The target, a winged helix-turn-helix domain-containing protein from Microbacterium, has the sequence: MPVYAVPSLSPEVERAINVLGANAARLAVLGFIARHPGSLVSEIAEGTGLAVGTVKIHVSALTALEVLDPDPAVSVPYADRRGRHTRYTARVDALTAHYRDLGKLLGLTK

The starting binder is an antibody Fv, with each chain numbered sequentially: VH: QVQLVQSGAEVKKPGASVKVSCKASGYTFTIYLSQWVRQAPGQGLEWMGEINPGDGETEYTENFKDRVTMTRDTSTSTVYMELSSLRSEDTAVYYCARIYFSDSDFVYFDVWGQGTLVTVSS VL: DIQMTQSPSSLSASVGDRVTITCGASENIKNALNWYQQKPGKAPKLLIYGASNLEDGVPSRFSGSGSGTDFTLTISSLQPEDFATYYCQNYWGSTYTFGQGTKVEIK

Backbone model:
């Protein structure tokens, strides 16, 4: 009979996993944007080799996780950005914090 | 349970506009992009475009971009598709759908509305 | 827009037949292809995602294969509930175009 345990992880670690550890496509998208600030979805898809539909979903998720800065910002009324495609830049401070949270879990921080 | 419920059938004259609504429930409305697909009688599926309900960003096919406007209302979890300058060939069932993704980067339309018949006749 | 071309447009078959439907893409879409089933008066239902992955609850007689530009949906032993129209769809490009459909009718 298999026995399993549900891990008790902090909300901070769970968010870090969702950003950095959720799946390879999300990490590839994030890594491309980190190296190419201000990227369009089309540029991300071309650079990662992922389908545009896949990139759109991961960019939406990473924006909701507050690790991407969209331009124009989400707060800009959509009527004011008609015809403009959103460019994404990674928030290095947010990524660093998530990386540090995972390091703390693993006992790697001093 | 995830649901998309569309507004009722419409009868329009050529040159008019129609606005079809699609109310979402059972999921976080702002995360998943909403799709619009139409199907003329006896014809195939035609993807019209999508809207991101989080920020309102849209993508339309070339055939519709001059006549279609998609909007959303986050307070009611509802997306709208408005098609203007109607012609008889716009007679079709209009579906909304949710795009979904697997944890392995595959995407597909997993939940569809019931469809809204729009009839354009003189 | 990426053009998706299905063949045949329609076919007649008997219960128990092996049915093969093809879908060609106008450019390389890798495996970014889905198959949907639609019965009259109903919204489409997902069968296969990512060219070859069977959706939960879909019978194992359905299978998908192919990559790049040439894709195939196979029904190994046609059942009465399988008489429907089948559509392929790409999600590689910015527009998620469908094939024109293949109607499978009872002989």

The site comprises the target's Gly49–Ala51 loop, the helix that follows it, and a neighbouring stretch at Asn23–Ala25. The antibody approaches it through complementarity-determining regions (CDRs) of both chains. Each variant is compared with the parent, the best design up to that point. All structures and binding outcomes are computer predictions, not measurements.

## Heavy-chain N52E

Heavy-chain Asn52, in CDR-H2, only grazes the target's Ser60. Grafting N52E onto the parent is predicted to loosen its grip greatly. No reliable pose emerges, so the cause is uncertain, but a longer, charged side chain may fit poorly against the helix.

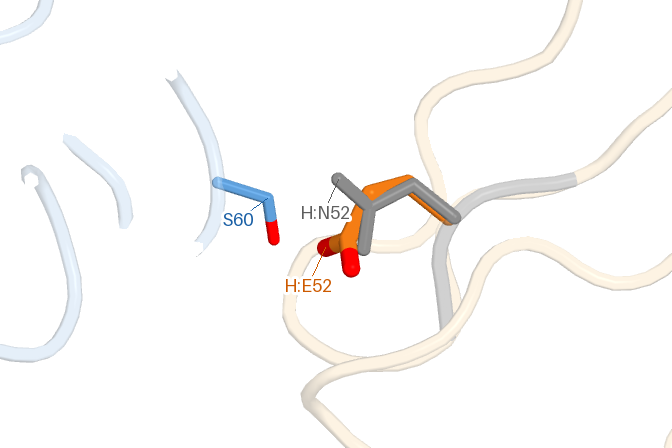
Heavy-chain N52E near the target's Ser60, with the old side chain gray, the new one orange and target residues blue. Dashes in these pictures mark polar contacts in a single prediction; only those that persist from model to model count as bonds in the text.

## Heavy-chain D105G and light-chain Y91F

Heavy-chain Asp105, in CDR-H3, rests on the target's Ala25 and makes a backbone hydrogen bond to Thr54. Light-chain Tyr91, in CDR-L3, lies against the target's Ala51 and pairs backbones with Gly53. The variant with D105G and Y91F is a far worse predicted binder than the parent, and its placement is uncertain. Glycine may make CDR-H3 too flexible, or the tyrosine hydroxyl may matter; the two effects cannot be separated.

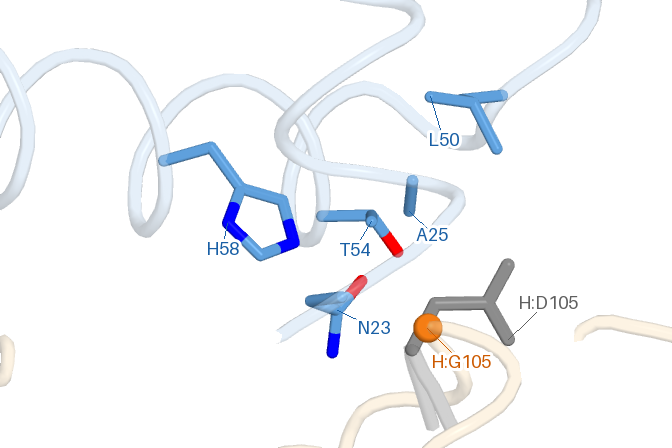
Heavy-chain D105G beside the target's Asn23, Ala25, Thr54 and His58.

## Heavy-chain L33E and light-chain W92A

Heavy-chain Leu33, in CDR-H1, leans on the target's Lys56. Light-chain Trp92, in CDR-L3, covers the target's Gly49, Leu50 and Ala51 and pairs backbones with Val52. If L33E and W92A are made together, predicted binding goes down sharply. The model finds no convincing complex. Both substitutions remove nonpolar surface, and either could be responsible.

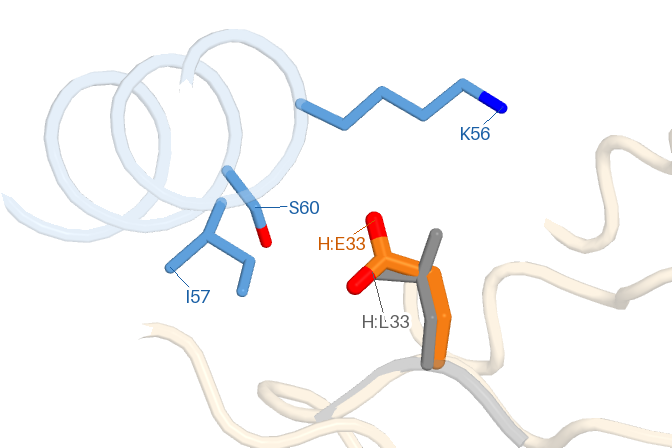
Heavy-chain L33E near the target's Lys56, Ile57 and Ser60.

## Heavy-chain D105N

Heavy-chain Asp105 meets the target at Ala25 and Thr54. With D105N, the computed affinity stays about where it was, and the parent is retained. Asparagine preserves both contacts, packs against Thr54 and adds hydrogen bonds to the target's Asn23 and His58. In this parent, a neutral polar group of similar size appears able to stand in for the acid.

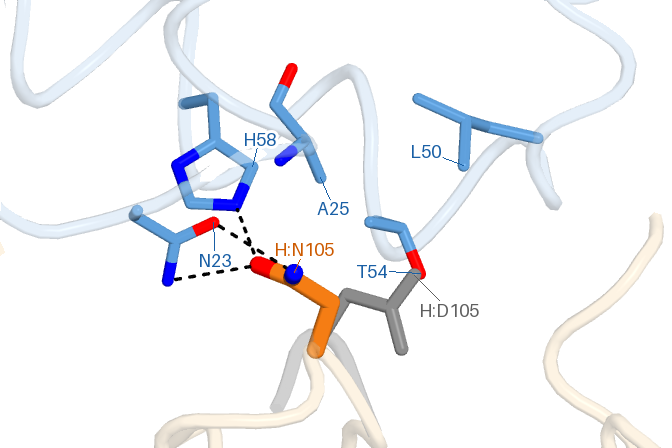
Heavy-chain D105N among the target's Asn23, Ala25, Thr54 and His58.

## Heavy-chain Y100F

Heavy-chain Tyr100, in CDR-H3, brushes the target's Ile57. Grafting Y100F onto the parent leaves its predicted grip essentially unchanged, and the substitution is not kept. Phenylalanine makes no persistent target contact, suggesting that the hydroxyl contributes little at this peripheral position.

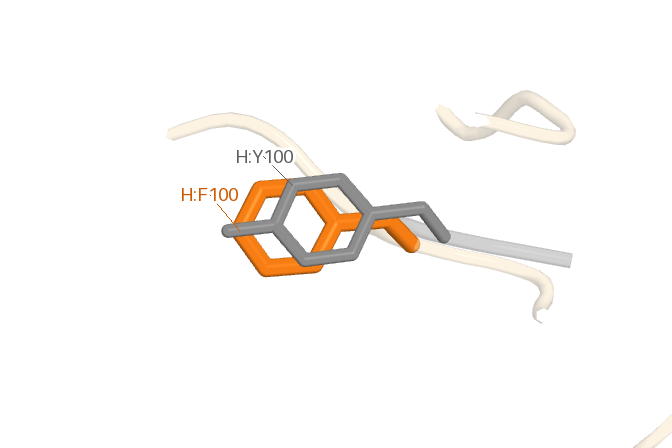
Heavy-chain Y100F, with no target residue near enough to be drawn.

## Heavy-chain V107L and light-chain Y91P

Heavy-chain Val107, in CDR-H3, sits against the target's Gly53 and Thr54, while light-chain Tyr91 contacts Ala51 and Gly53. The variant with V107L and Y91P is a worse predicted binder than the parent and lacks a dependable pose. Proline removes an aromatic ring and constrains the backbone, while leucine adds bulk, but this pairing cannot show which matters.

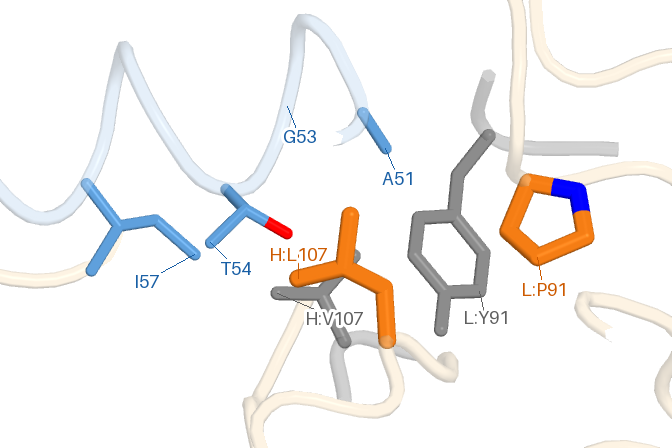
Heavy-chain V107L and light-chain Y91P around the target's Ala51, Gly53, Thr54 and Ile57.

## Heavy-chain G54L

Heavy-chain Gly54, in CDR-H2, scarcely reaches the target's Val74. If G54L is made, predicted binding goes up, and this variant becomes the parent. Leucine packs against the target's Thr63, Ala64 and Val74. It probably helps by covering a largely nonpolar patch that glycine, having no side chain, leaves exposed.

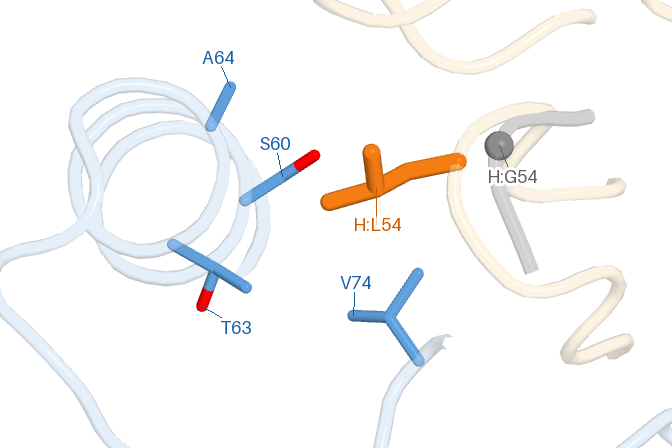
Heavy-chain G54L beside the target's Ser60, Thr63, Ala64 and Val74.

## Heavy-chain E59D and F101Y

Heavy-chain Glu59, in CDR-H2, lightly touches the target's Lys56, and heavy-chain Phe101, in CDR-H3, lies on Ile57 and His58. With E59D and F101Y, the modelled affinity stays roughly level, so the parent stands. Asp59 forms a salt bridge with Lys56, and Tyr101 keeps the ring's packing while hydrogen bonding to the target's Arg26. Heavy-chain Asp103 also gains a backbone hydrogen bond to the target's Asn23. These additions may merely repay the cost of stripping water from polar groups.

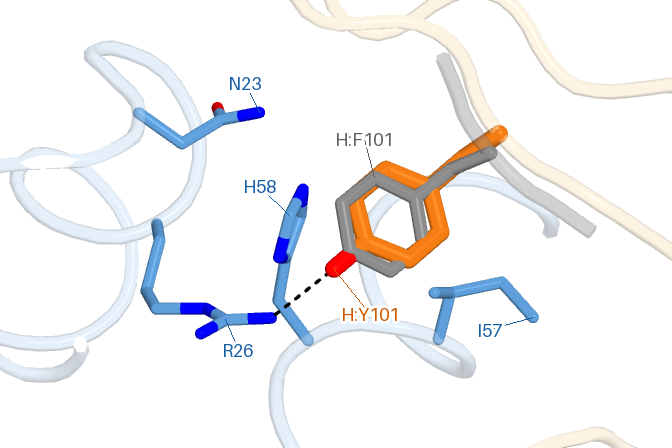
Heavy-chain F101Y near the target's Asn23, Arg26, Ile57 and His58.

## Heavy-chain D105N alongside Leu54

In the current parent, heavy-chain Asp105 retains its earlier contacts and also hydrogen bonds to the backbone of the target's Ala25. Grafting D105N onto this parent loosens its predicted grip. Asparagine loses that bond, although the Ala25 packing and Thr54 bond remain and heavy-chain Val107 gains packing on the target's Thr54. The earlier bonds to Asn23 and His58 do not appear, which may explain why a previously neutral substitution now carries a cost.

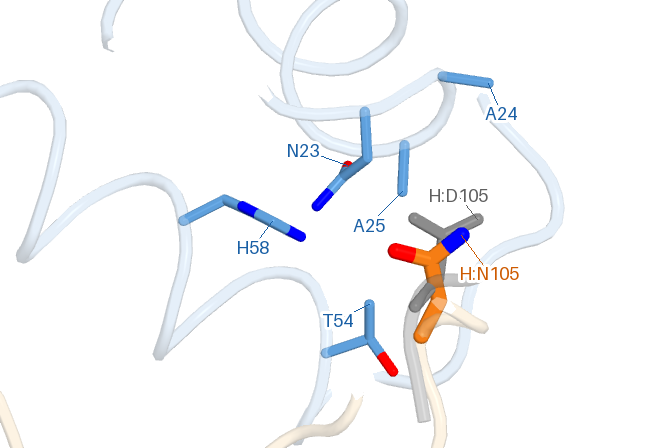
Heavy-chain D105N beside the target's Asn23, Ala24, Ala25, Thr54 and His58.

## Heavy-chain E50A

Heavy-chain Glu50, in CDR-H2, forms a salt bridge with the target's Lys56. The E50A variant is a much worse predicted binder than the parent, with no trustworthy pose. Alanine cannot balance the lysine's charge, so this ion pair is probably an anchor of the interface.

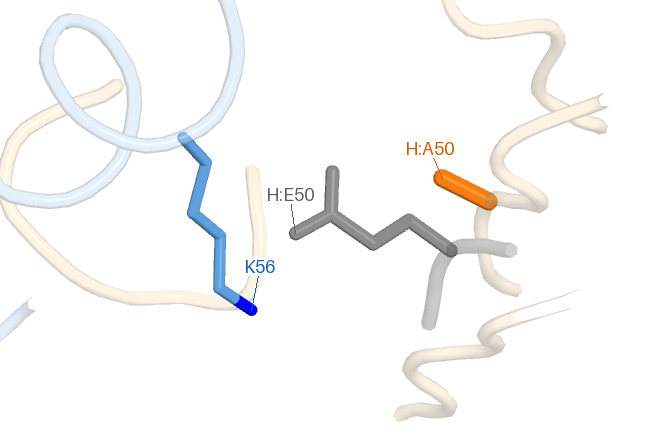
Heavy-chain E50A opposite the target's Lys56.

## Heavy-chain V107L

In this parent, heavy-chain Val107 only skims the target's Gly53, Thr54 and Ile57. If V107L is made alone, predicted binding goes up, and the substitution is carried forward. Leucine packs against Gly53 and Thr54, plausibly filling the space over the glycine. Heavy-chain Ser102 gains a backbone hydrogen bond to the target's Asn23, while heavy-chain Asp103 settles on Asn23 and pairs backbones with Ala24. In exchange, heavy-chain Leu54, Thr58 and Asp105 give up contacts with the target's Thr63, Tyr78 and Ala25, respectively. The result points to Y91P as the liability in the earlier pair, though the parent has since changed.

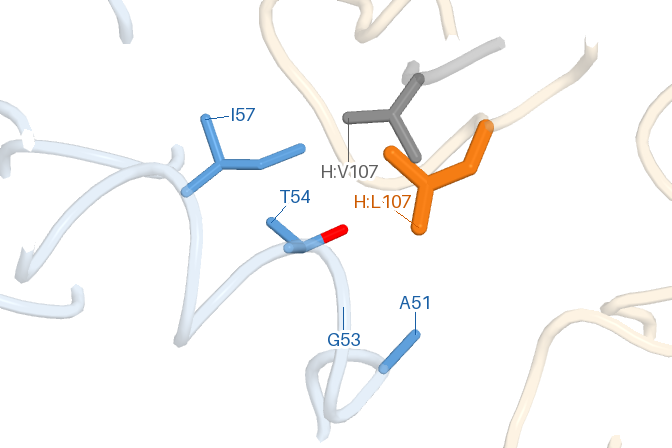
Heavy-chain V107L over the target's Ala51, Gly53, Thr54 and Ile57.

## Heavy-chain D103E

Heavy-chain Asp103, in CDR-H3, rests on the target's Asn23 and pairs backbones with Ala24 and Ala25. With D103E, the predicted affinity falls steeply. Glutamate makes only a backbone hydrogen bond to Asn23. Heavy-chain Ser102 loses its bond to that residue, and heavy-chain Asp105 trades the target's Leu50 and Ala51 for Asn23 and Ala25. Since the charge is unchanged, the extra methylene probably upsets the loop's close fit.

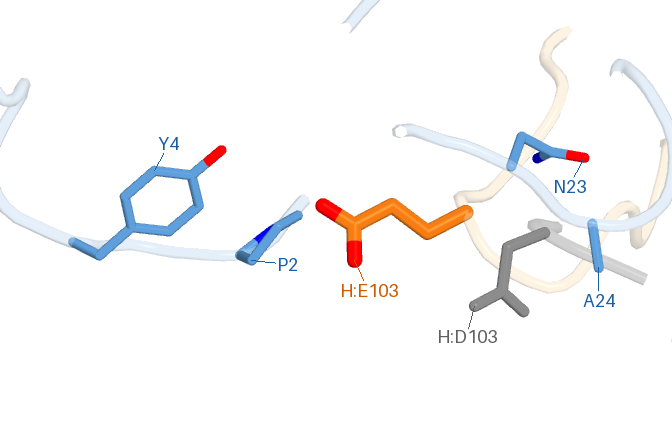
Heavy-chain D103E near the target's Pro2, Tyr4, Asn23 and Ala24.

## Heavy-chain E57L and light-chain G93Y

Heavy-chain Glu57, in CDR-H2, lies against the target's Tyr78, and light-chain Gly93, in CDR-L3, grazes Val52. Grafting E57L and G93Y onto the parent greatly loosens its modelled grip. Leu57 finds no lasting contact, Tyr93 only brushes the target's Val52 and Gly53, and light-chain Lys30 loses its hydrogen bond to the target's Gly49 backbone. Neither new side chain gains useful packing, but the loss cannot be assigned to one alone.

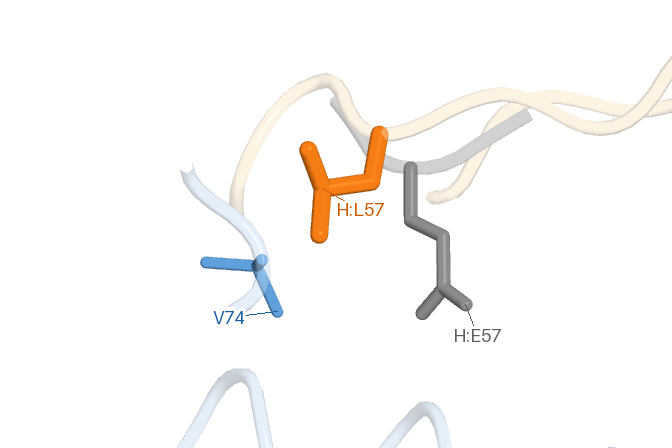
Heavy-chain E57L near the target's Val74.

## Light-chain Y91E

Light-chain Tyr91 now makes only slight contact with the target's Ala51. The Y91E variant is a far worse predicted binder than the parent. Glutamate touches Ala51 just as lightly, so direct contact does not explain the result. Heavy-chain Ser102 and Asp103 lose contacts with the target's Asn23 and Ala24, although heavy-chain Leu54 and Asp105 regain some packing. The tyrosine may therefore support CDR-H3 from the neighbouring chain.

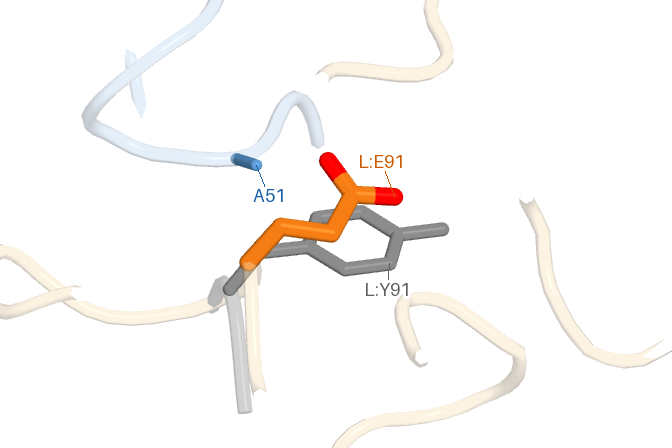
Light-chain Y91E beside the target's Ala51.

## Light-chain Y96E

Light-chain Tyr96, in CDR-L3, is at the edge of contact with the target's Gly53. If Y96E is made, predicted binding goes down sharply, and no well-defined pose remains. So slight a contact hardly accounts for this. The ring may instead brace the junction of the two chains, where a charge would be poorly accommodated.

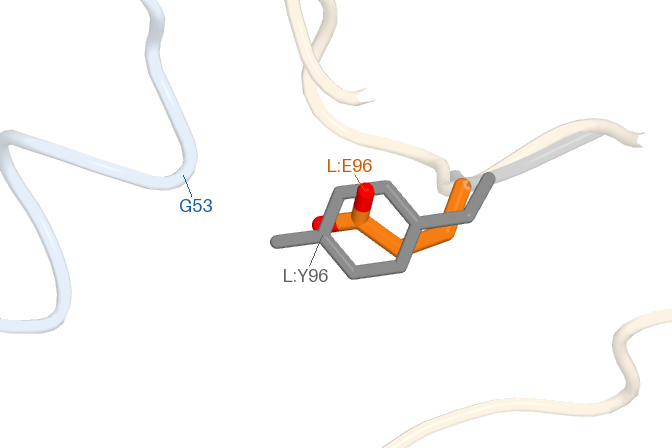
Light-chain Y96E near the target's Gly53.

## Heavy-chain S34I and E59D

Heavy-chain Ser34, in CDR-H1, has no stable target contact, while heavy-chain Glu59 now forms a salt bridge with the target's Lys56. With S34I and E59D, the computed affinity rises, and both pass into the parent. Ile34 likewise stays clear of the target, Asp59 maintains the bridge, and heavy-chain Glu57 leaves the target's Tyr78. These contacts do not explain the gain. Isoleucine may firm up the domain's interior, or the shorter acid may hold the lysine better, but neither is tested alone.

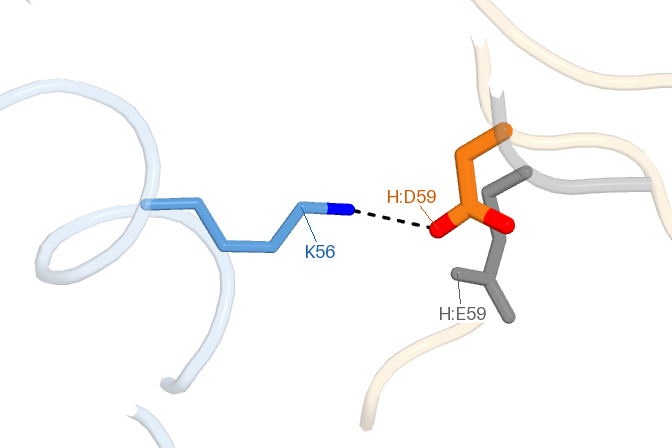
Heavy-chain E59D facing the target's Lys56.

## Heavy-chain N52W

Heavy-chain Asn52 now hydrogen bonds to the target's Ser60. Grafting N52W onto the parent is predicted to weaken its grip severely. The pose shifts, and tryptophan packs against the target's Val41, Lys56, Val59 and Tyr88. CDR-H1 gains contacts, but heavy-chain Leu54, Asp59 and Ser102 lose their holds on the target's Ala64, Lys56 and Asn23, respectively. Together with N52E, this suggests little room for anything larger than asparagine.

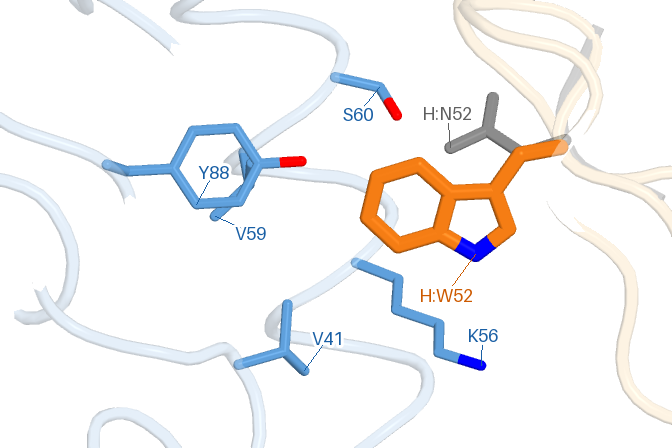
Heavy-chain N52W among the target's Val41, Lys56, Val59, Ser60 and Tyr88.

## Heavy-chain L107A

Heavy-chain Leu107 presses against the target's Gly53. The L107A variant is a much worse predicted binder than the parent and cannot be placed reliably. Alanine probably leaves a gap over the glycine, consistent with the preference for leucine over valine.

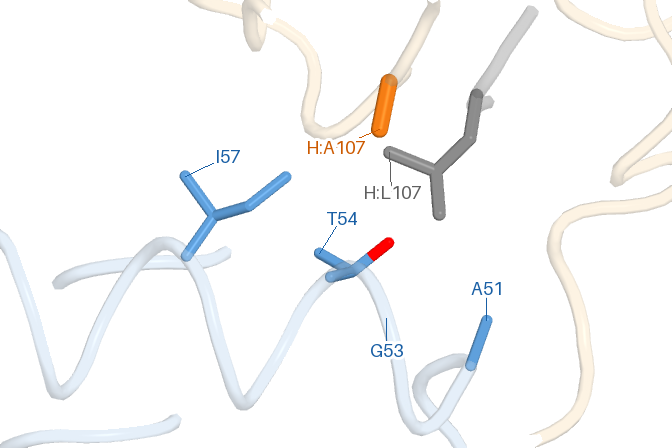
Heavy-chain L107A near the target's Ala51, Gly53, Thr54 and Ile57.

## What the predictions favor

The best design carries heavy-chain S34I, G54L, E59D and V107L. It has a confidently modelled interface and is predicted to bind far better than the starting antibody.

Its sequence is: VH: QVQLVQSGAEVKKPGASVKVSCKASGYTFTIYLIQWVRQAPGQGLEWMGEINPLDGETDYTENFKDRVTMTRDTSTSTVYMELSSLRSEDTAVYYCARIYFSDSDFLYFDVWGQGTLVTVSS VL: DIQMTQSPSSLSASVGDRVTITCGASENIKNALNWYQQKPGKAPKLLIYGASNLEDGVPSRFSGSGSGTDFTLTISSLQPEDFATYYCQNYWGSTYTFGQGTKVEIK

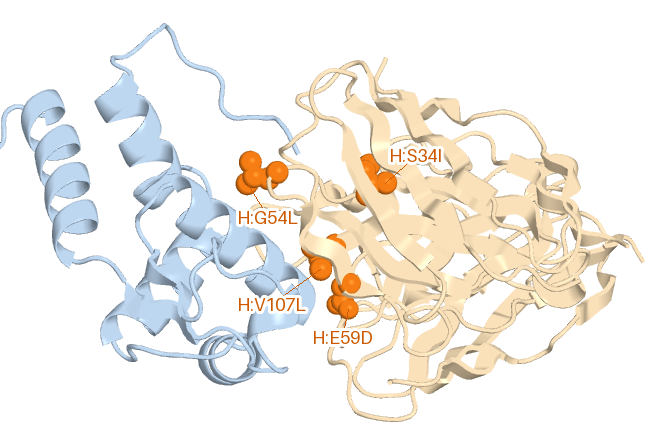
The final complex, with the target pale blue, the binder pale orange and side chains that differ from the start as orange spheres.

The predictions favor acidic side chains at heavy-chain positions 50 and 59, both paired with the target's Lys56, and leucines at heavy-chain 107 and 54, covering the target's Gly53 and Ala64. Between the acids and Leu54, a compact asparagine at heavy-chain 52 suits the target's Ser60. In CDR-H3, the preferred side chains are short acids: Asp103 against the target's Asn23–Ala25 stretch, and Asp105 against its Leu50, Ala51 and Thr54.

Aromatic rings complete the modelled interface. Heavy-chain Phe101 lies on the target's Ile57 and His58, and light-chain Trp92 covers its Gly49–Ala51 loop, where light-chain Lys30 adds a hydrogen bond. Their individual contributions remain untested. Light-chain Tyr91 and Tyr96 appear worth keeping despite their slight contacts.

In the heavy chain, the predictions argue against removing the charge at 50, enlarging 52, lengthening 103 or shrinking 107, and in the light chain against acids at 91 or 96. They favor nonpolar side chains that fill open space without disturbing the established salt bridges and backbone hydrogen bonds.